Designing a minibinder against an AcrIIA9 family protein

The target was a protein from Dorea belonging to the AcrIIA9 family of Cas9 inhibitors, and the sequence used may be one domain of it.

Target sequence: MYKVFGQMDTEELNACAKGLREEGDNDRIKLLAKENGIPDFFADMFIENGEEFTDPMTAAMGKLDIEAAEYKNNQIPVEPIIDFLKAECTNEDFAVRVRHRTKSVQECMKKIEANCKKIQKDTGKHYVADMVVFNWAKDYFKEA

The site included a short strand (Y127 to A129), loop residues N74 to P77, K125 and H126, and helical surfaces bearing P80, D83, E113, C116, D130 and F134. The binder had 63 residues.

Starting sequence: SPPPSDEAFMILFRGVKIVRARREDGKPVFAGFVPEDPEDREALEREFEEFLRELEELERALR

A model of the two together, with the target as the first chain:
């Protein structure tokens, strides 16, 4: 994840993929897609004749997927949170914020865990409603 | 505030795991990890019933 190309936003991905296609370097287009969470099918379409390599929603959802797969030893079930965030990525402004390189699924989950522990400490309760957790995840990505 | 939901994230006792809980047919159903220790399972169910009671109180207050 992010080793050869680093993490890129949507505009950077499209510019990079276009340059690689002009050079005929299809192997690196597919590597770029893999490292940045762009589905292989979209890379194949772009190589064949696509206008754009990716878009804000596809890039955001792909980042969430690859970073969730790297999230190990879950203390909190990551899947429901990712499903919620992906549904929110239909909003383009939110999708753009998800793609910021300063944001990550790992840090999102750490913030959620800290918030859960704070609620337990402050109230003594051992539960948090689903939508409260989901809104914490959304707010994490929306913060500058 | 977020909309009411009958689903919650439960902080397991001793802080080991957080599981998702919901109600089906009037009974709690837990997704993910369910404790093998009967005391932990019983405490988890008690905490979820308290959440459901608070949800009912909130719904009445909004009515």

Every structure and binding effect described here was predicted by computation, and none was measured. Each variant was compared with the parent sequence, meaning the best design up to that point. The first parent was the starting sequence, which could not be placed reliably on the target.

The first variant changed I to M at position 18, in the binder's second strand, and E to D at position 54, in its helix. Modelled in complex with the target, it seemed about the same as a binder, and the parent was kept. Both changes preserved the general chemistry, and the binding mode remained uncertain.

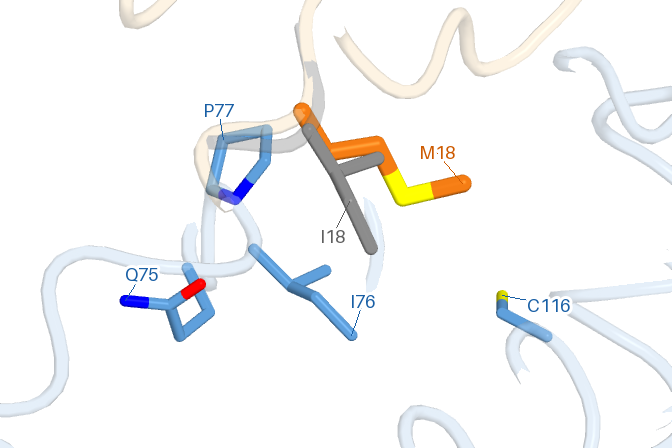
I to M at position 18 near target Q75, I76, P77 and C116, with the old side chain gray, the new one orange and target residues blue. Each close-up shows one of several predicted models, with close polar atoms joined by dashes; the text goes by what most predictions agree on, which may be fewer bonds.

With F to H at position 51, in the helix, predicted affinity decreased, and the change was dropped. A hydrophobic ring became smaller and more polar, but there was no dependable model of the complex to explain the loss.

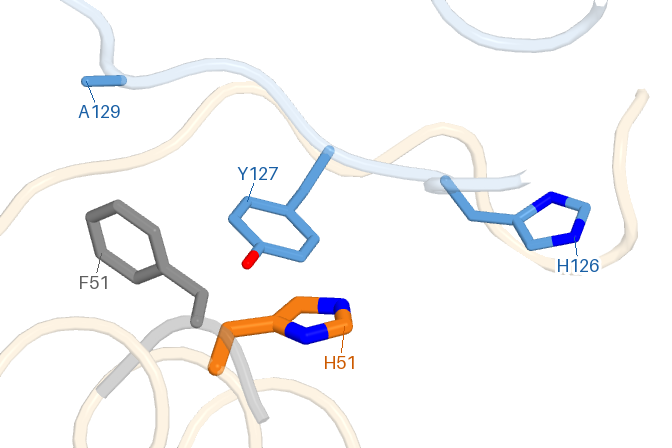
F to H at position 51, with target H126, Y127 and A129.

Under A to I at position 8, in the N-terminal loop, the interface was predicted to weaken, so the parent stayed. The side chain became larger and branched, though its placement on the target was again uncertain.

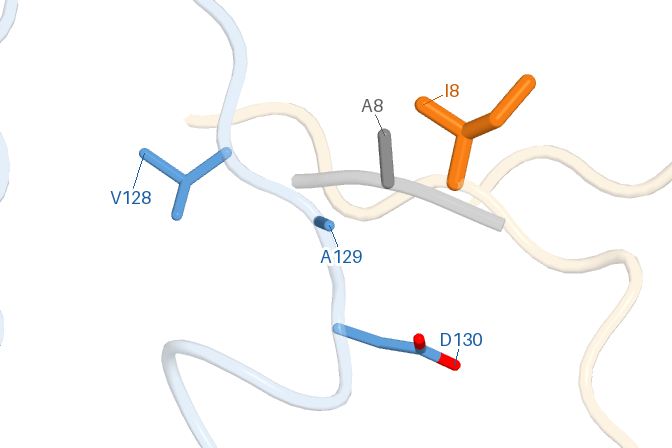
A to I at position 8, with target V128, A129 and D130.

Next to the parent sequence, the variant with F to D at position 51 was predicted to bind worse and was set aside. No reliable contacts were available, but both polar replacements had now lost, suggesting a preference for a hydrophobic residue.

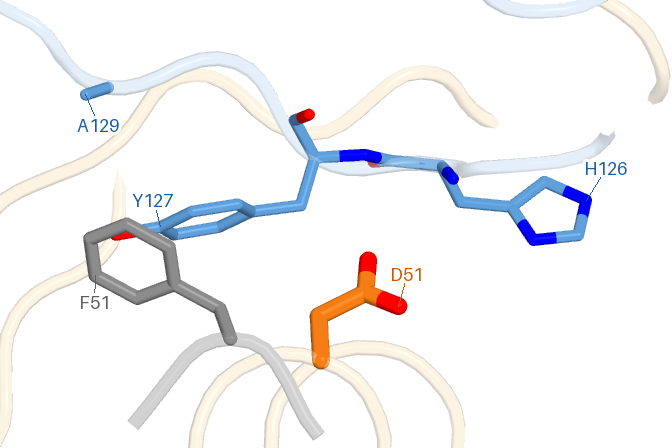
F to D at position 51, with target H126, Y127 and A129.

The variant with E to N at position 7, in the loop, seemed no different as a binder in the model and was not adopted. N7 lay against target D130, and their backbones shared a hydrogen bond. Removing a negative charge near an aspartate is chemically reasonable, yet it brought no clear gain.

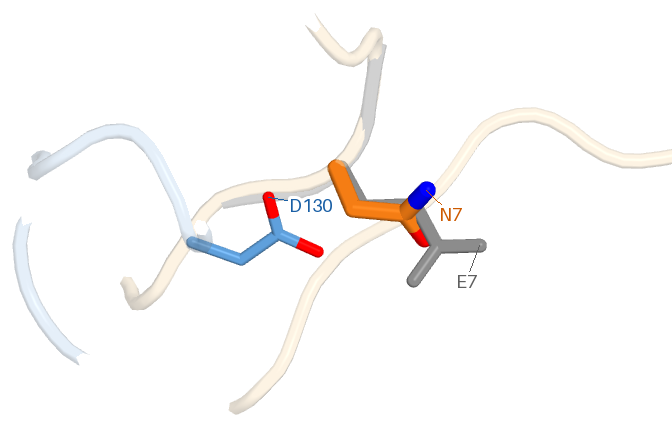
E to N at position 7, with target D130.

With F to A at position 9, in the first strand, and E to H at position 47, in the helix, predicted affinity increased greatly. This variant became the parent sequence. The binder now had a defined position, with A9 just grazing target Y127 to D130 and H47 resting against target H126. Removing the large ring may have let the two proteins' strands approach, although this variant could not divide the credit between its changes.

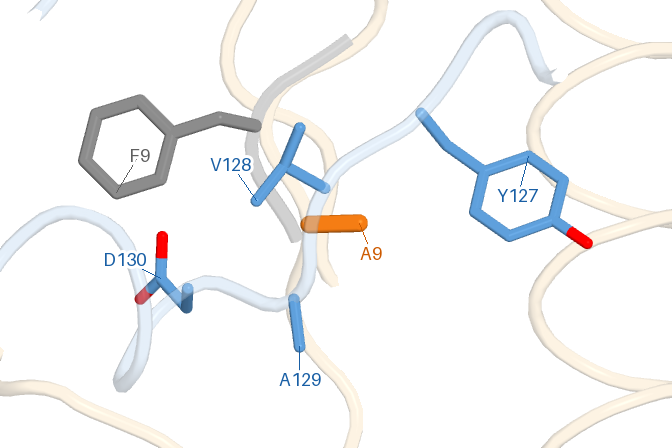
F to A at position 9, with target Y127 to D130 and the old binder laid onto the new pose.

Under K to Y at position 17, in the second strand, together with F to L at position 51, the computed interface became much weaker. Neither was kept. In the parent, K17 had brushed target N74 and Q75, while F51 lay against target Y127 and A129. The variant could no longer be placed reliably, and either change might have been responsible.

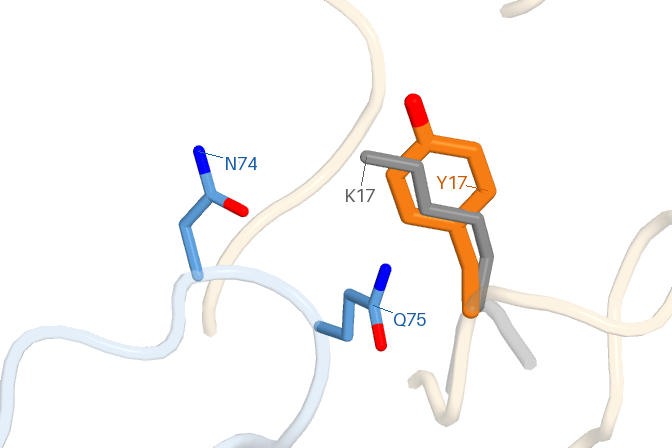
K to Y at position 17, with target N74 and Q75.

Compared with the parent, the variant with V to G at position 16, in the second strand, was predicted to bind far better, and it became the new parent. V16 had pressed against target Q75 and K117, whereas G16 only skimmed Q75 and E113. Binder F33 also lost its contact with target P77. These reduced contacts did not explain the gain, though glycine may have relieved crowding or allowed a more favorable backbone shape.

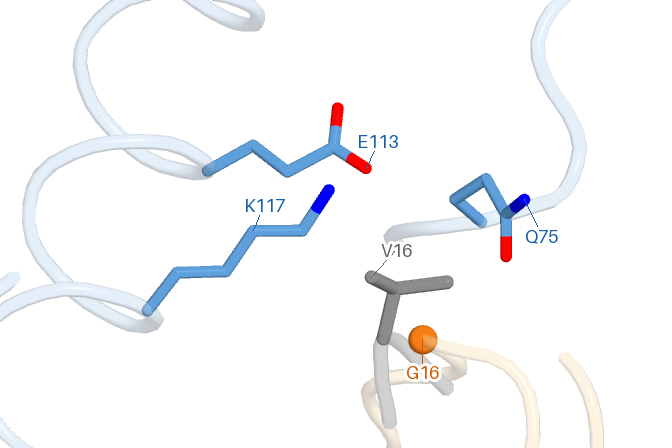
V to G at position 16, with target Q75, E113 and K117.

The variant with M to F at position 10, in the first strand, was modelled as a stronger binder and was carried forward. F10 kept methionine's backbone hydrogen bond with target V128 and its packing against V133 and F134, while also reaching I81 and D130. The ring probably filled this largely hydrophobic patch more completely. Elsewhere, the backbone of binder S5 gained a hydrogen bond to target D130, binder I11 met target Y127, and binder I18 met target E113.

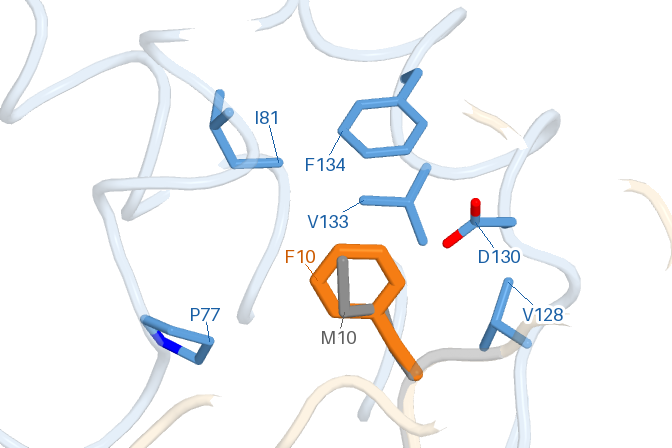
M to F at position 10, with target I81, V128, D130, V133 and F134.

With A to L at position 9, predicted affinity fell sharply, and the change was rejected. Alanine had lightly touched target Y127 to D130, but leucine contacted only Y127. Binder F10 gained target P77, while binder S1 lost its packing on target P80 and its hydrogen bonds to target D83. The extra bulk may have shifted the binder.

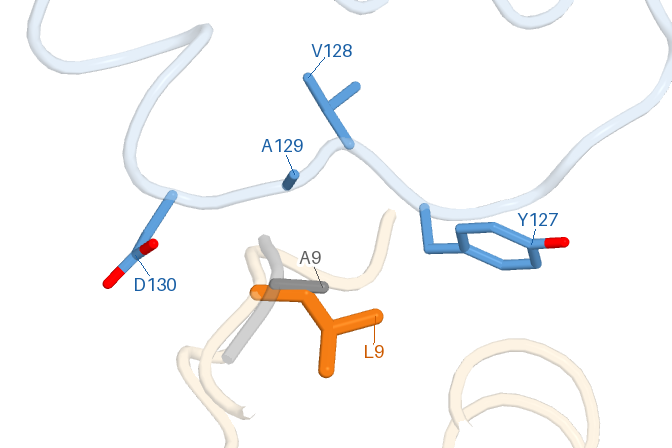
A to L at position 9, with target Y127 to D130.

Under E to A at position 7 and R to Y at position 20, in the second strand, the predicted interface weakened, so the parent stayed. Position 7 had no lasting target contact in either form. Y20 still lay against target P80 and F134, but a hydrogen bond replaced arginine's salt bridge with D130. Binder L12 gained target V128, while binder S1 lost the same contacts as before. The missing charge was a plausible cause, though the changes were not separated.

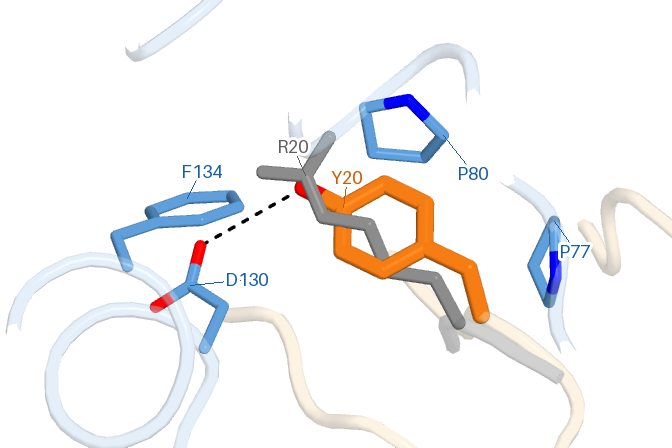
R to Y at position 20, with target P77, P80, D130 and F134.

Relative to the parent, the variant with A to V at position 8 was expected to bind worse and was discarded. Valine kept alanine's packing and backbone hydrogen bond with target D130, and binder K17 gained a hydrogen bond to the backbone of target N74. However, binder S1, F10 and I18 lost packing against target D83, I81 and E113, respectively. As with isoleucine earlier, branching may have fitted poorly here.

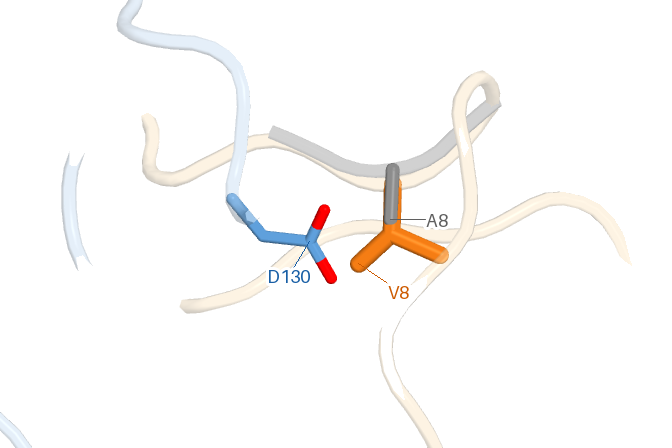
A to V at position 8, with target D130.

The variant with F to V at position 51 appeared a much weaker binder in the model and was not kept. Phenylalanine had spanned target Y127 and A129, but valine reached only Y127. Binder S5 lost its bond to target D130 and binder I11 left target Y127, although binder K17 gained a hydrogen bond to target N74. Hydrophobicity alone seemed insufficient.

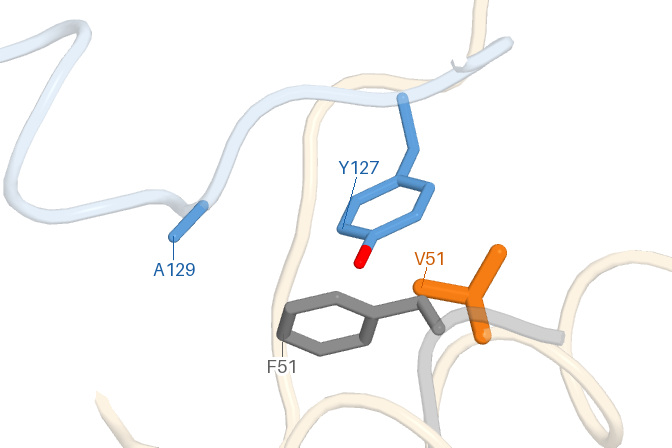
F to V at position 51, with target Y127 and A129.

With S to P at position 5, in the loop, computed affinity decreased, and serine was retained. The backbone hydrogen bond to target D130 disappeared, as did the hold of binder S1 on target P80 and D83. Proline lacks a backbone NH and restricts the chain, either of which could have mattered.

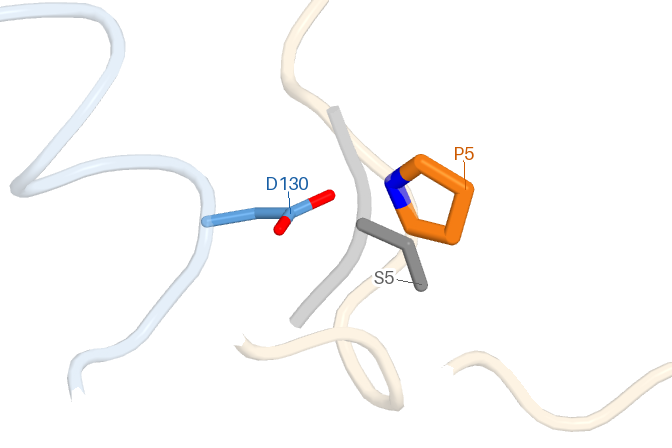
S to P at position 5, with target D130.

Under A to F at position 9, which restored the starting residue, the interface was predicted to become far weaker, and alanine stayed. The ring contacted only target A129 in place of the stretch from Y127 to D130. Binder S1 lost its packing on target P80 and its backbone bond to D83, and binder S5 lost target D130. Like leucine, phenylalanine seemed too large, which suggested that alanine had contributed to the earlier paired gain.

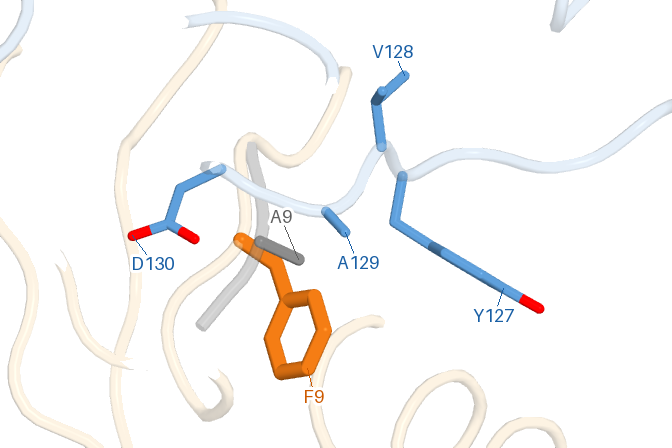
A to F at position 9, with target Y127 to D130.

Next to the parent sequence, the variant with R to K at position 20 was predicted to bind far worse and was dropped. Lysine kept the salt bridge with target D130 and the contact with P80, but packed against D130 instead of F134. Binder S1 again came away from target P80 and D83. Tyrosine had kept the F134 contact without the charge, and lysine did the reverse, so arginine's long, flat-ended side chain was probably valuable for supplying both.

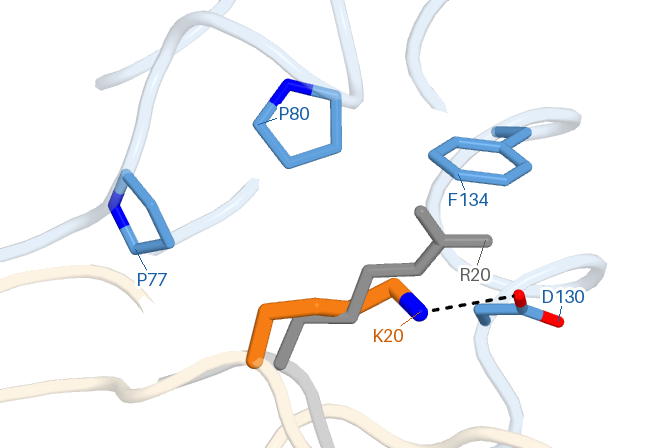
R to K at position 20, with target P77, P80, D130 and F134.

The variant with S to A at position 5 was modelled as a weaker binder, leaving the parent in place. Position 5 lost target D130, and binder S1 lost target P80 and D83. Alanine has a backbone NH, so proline's lack of one could not be a general explanation. Serine's hydroxyl may have helped shape the loop.

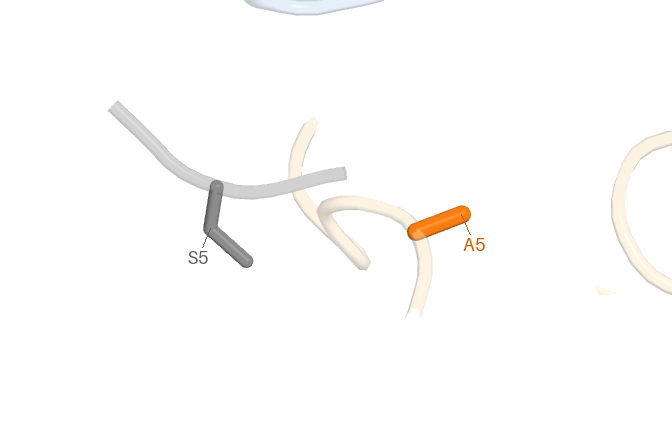
S to A at position 5, with the old binder laid onto the new pose and no target residue close enough to draw.

With S to R at position 5, predicted affinity also declined, and the change was rejected. Arginine might have paired with target D130, but it made no persistent target contact, and the same S1 contacts vanished. This again pointed to a role for serine in positioning the loop.

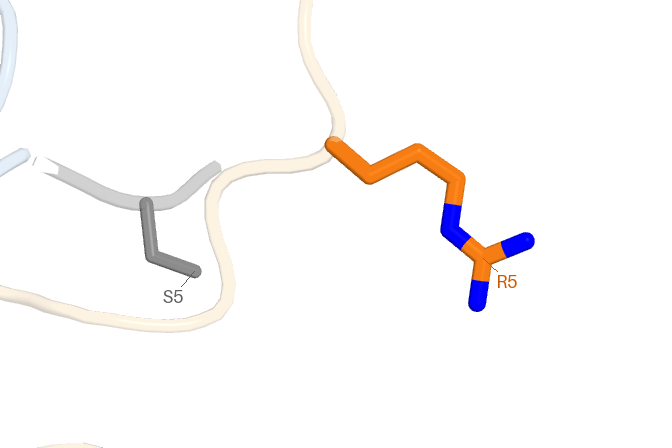
S to R at position 5, with the old binder laid onto the new pose and no target residue near enough to draw.

Under F to I at position 51, the computed interface became much weaker, and phenylalanine was retained. Like valine, isoleucine touched target Y127 but missed A129. Binder I11 lost target Y127, and binder E54 lost its salt bridge with target K125. Considering the polar replacements too, this position seemed to need a broad hydrophobic ring.

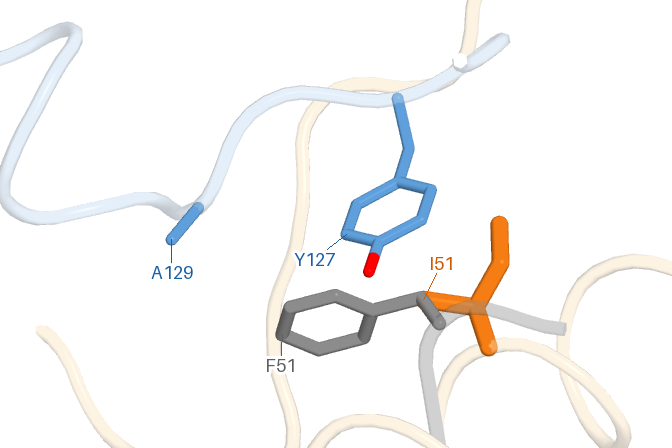
F to I at position 51, with target Y127 and A129.

The best design overall carried F to A at position 9, M to F at position 10, V to G at position 16 and E to H at position 47. It had a confidently modelled interface and was predicted to bind far better than the starting sequence.

Final sequence: SPPPSDEAAFILFRGGKIVRARREDGKPVFAGFVPEDPEDREALERHFEEFLRELEELERALR

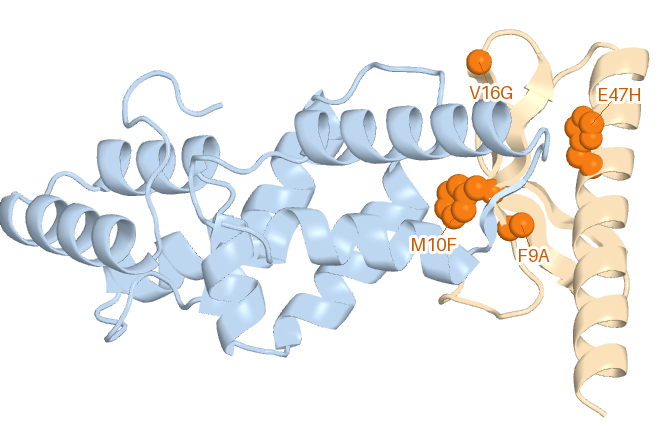
The final complex, with the target pale blue, the binder pale orange and side chains that differ from the start as orange spheres.

The predictions favored a binder whose backbone paired with the target's, through hydrogen bonds from binder A8, F10, L12 and I18 to target D130, V128, H126 and Q75, respectively. They favored little bulk nearby, with alanine at binder positions 8 and 9 and glycine at 16. Phenylalanine was preferred at position 10, against target I81, V133 and F134, and at position 51, across target Y127 and A129. Arginine suited position 20, where it reached both target D130 and F134, and serine suited position 5.

Binder S1 at target D83, P4 against target F84, M131 and F134, H47 beside target H126, and E54 paired with target K125 also supported the modelled interface, though none was changed alone. The predictions argued against enlarging positions 8 or 9, putting polar or smaller aliphatic residues at 51, treating lysine as equivalent to arginine at 20, and making changes that loosened the binder's N-terminus from target P80 and D83.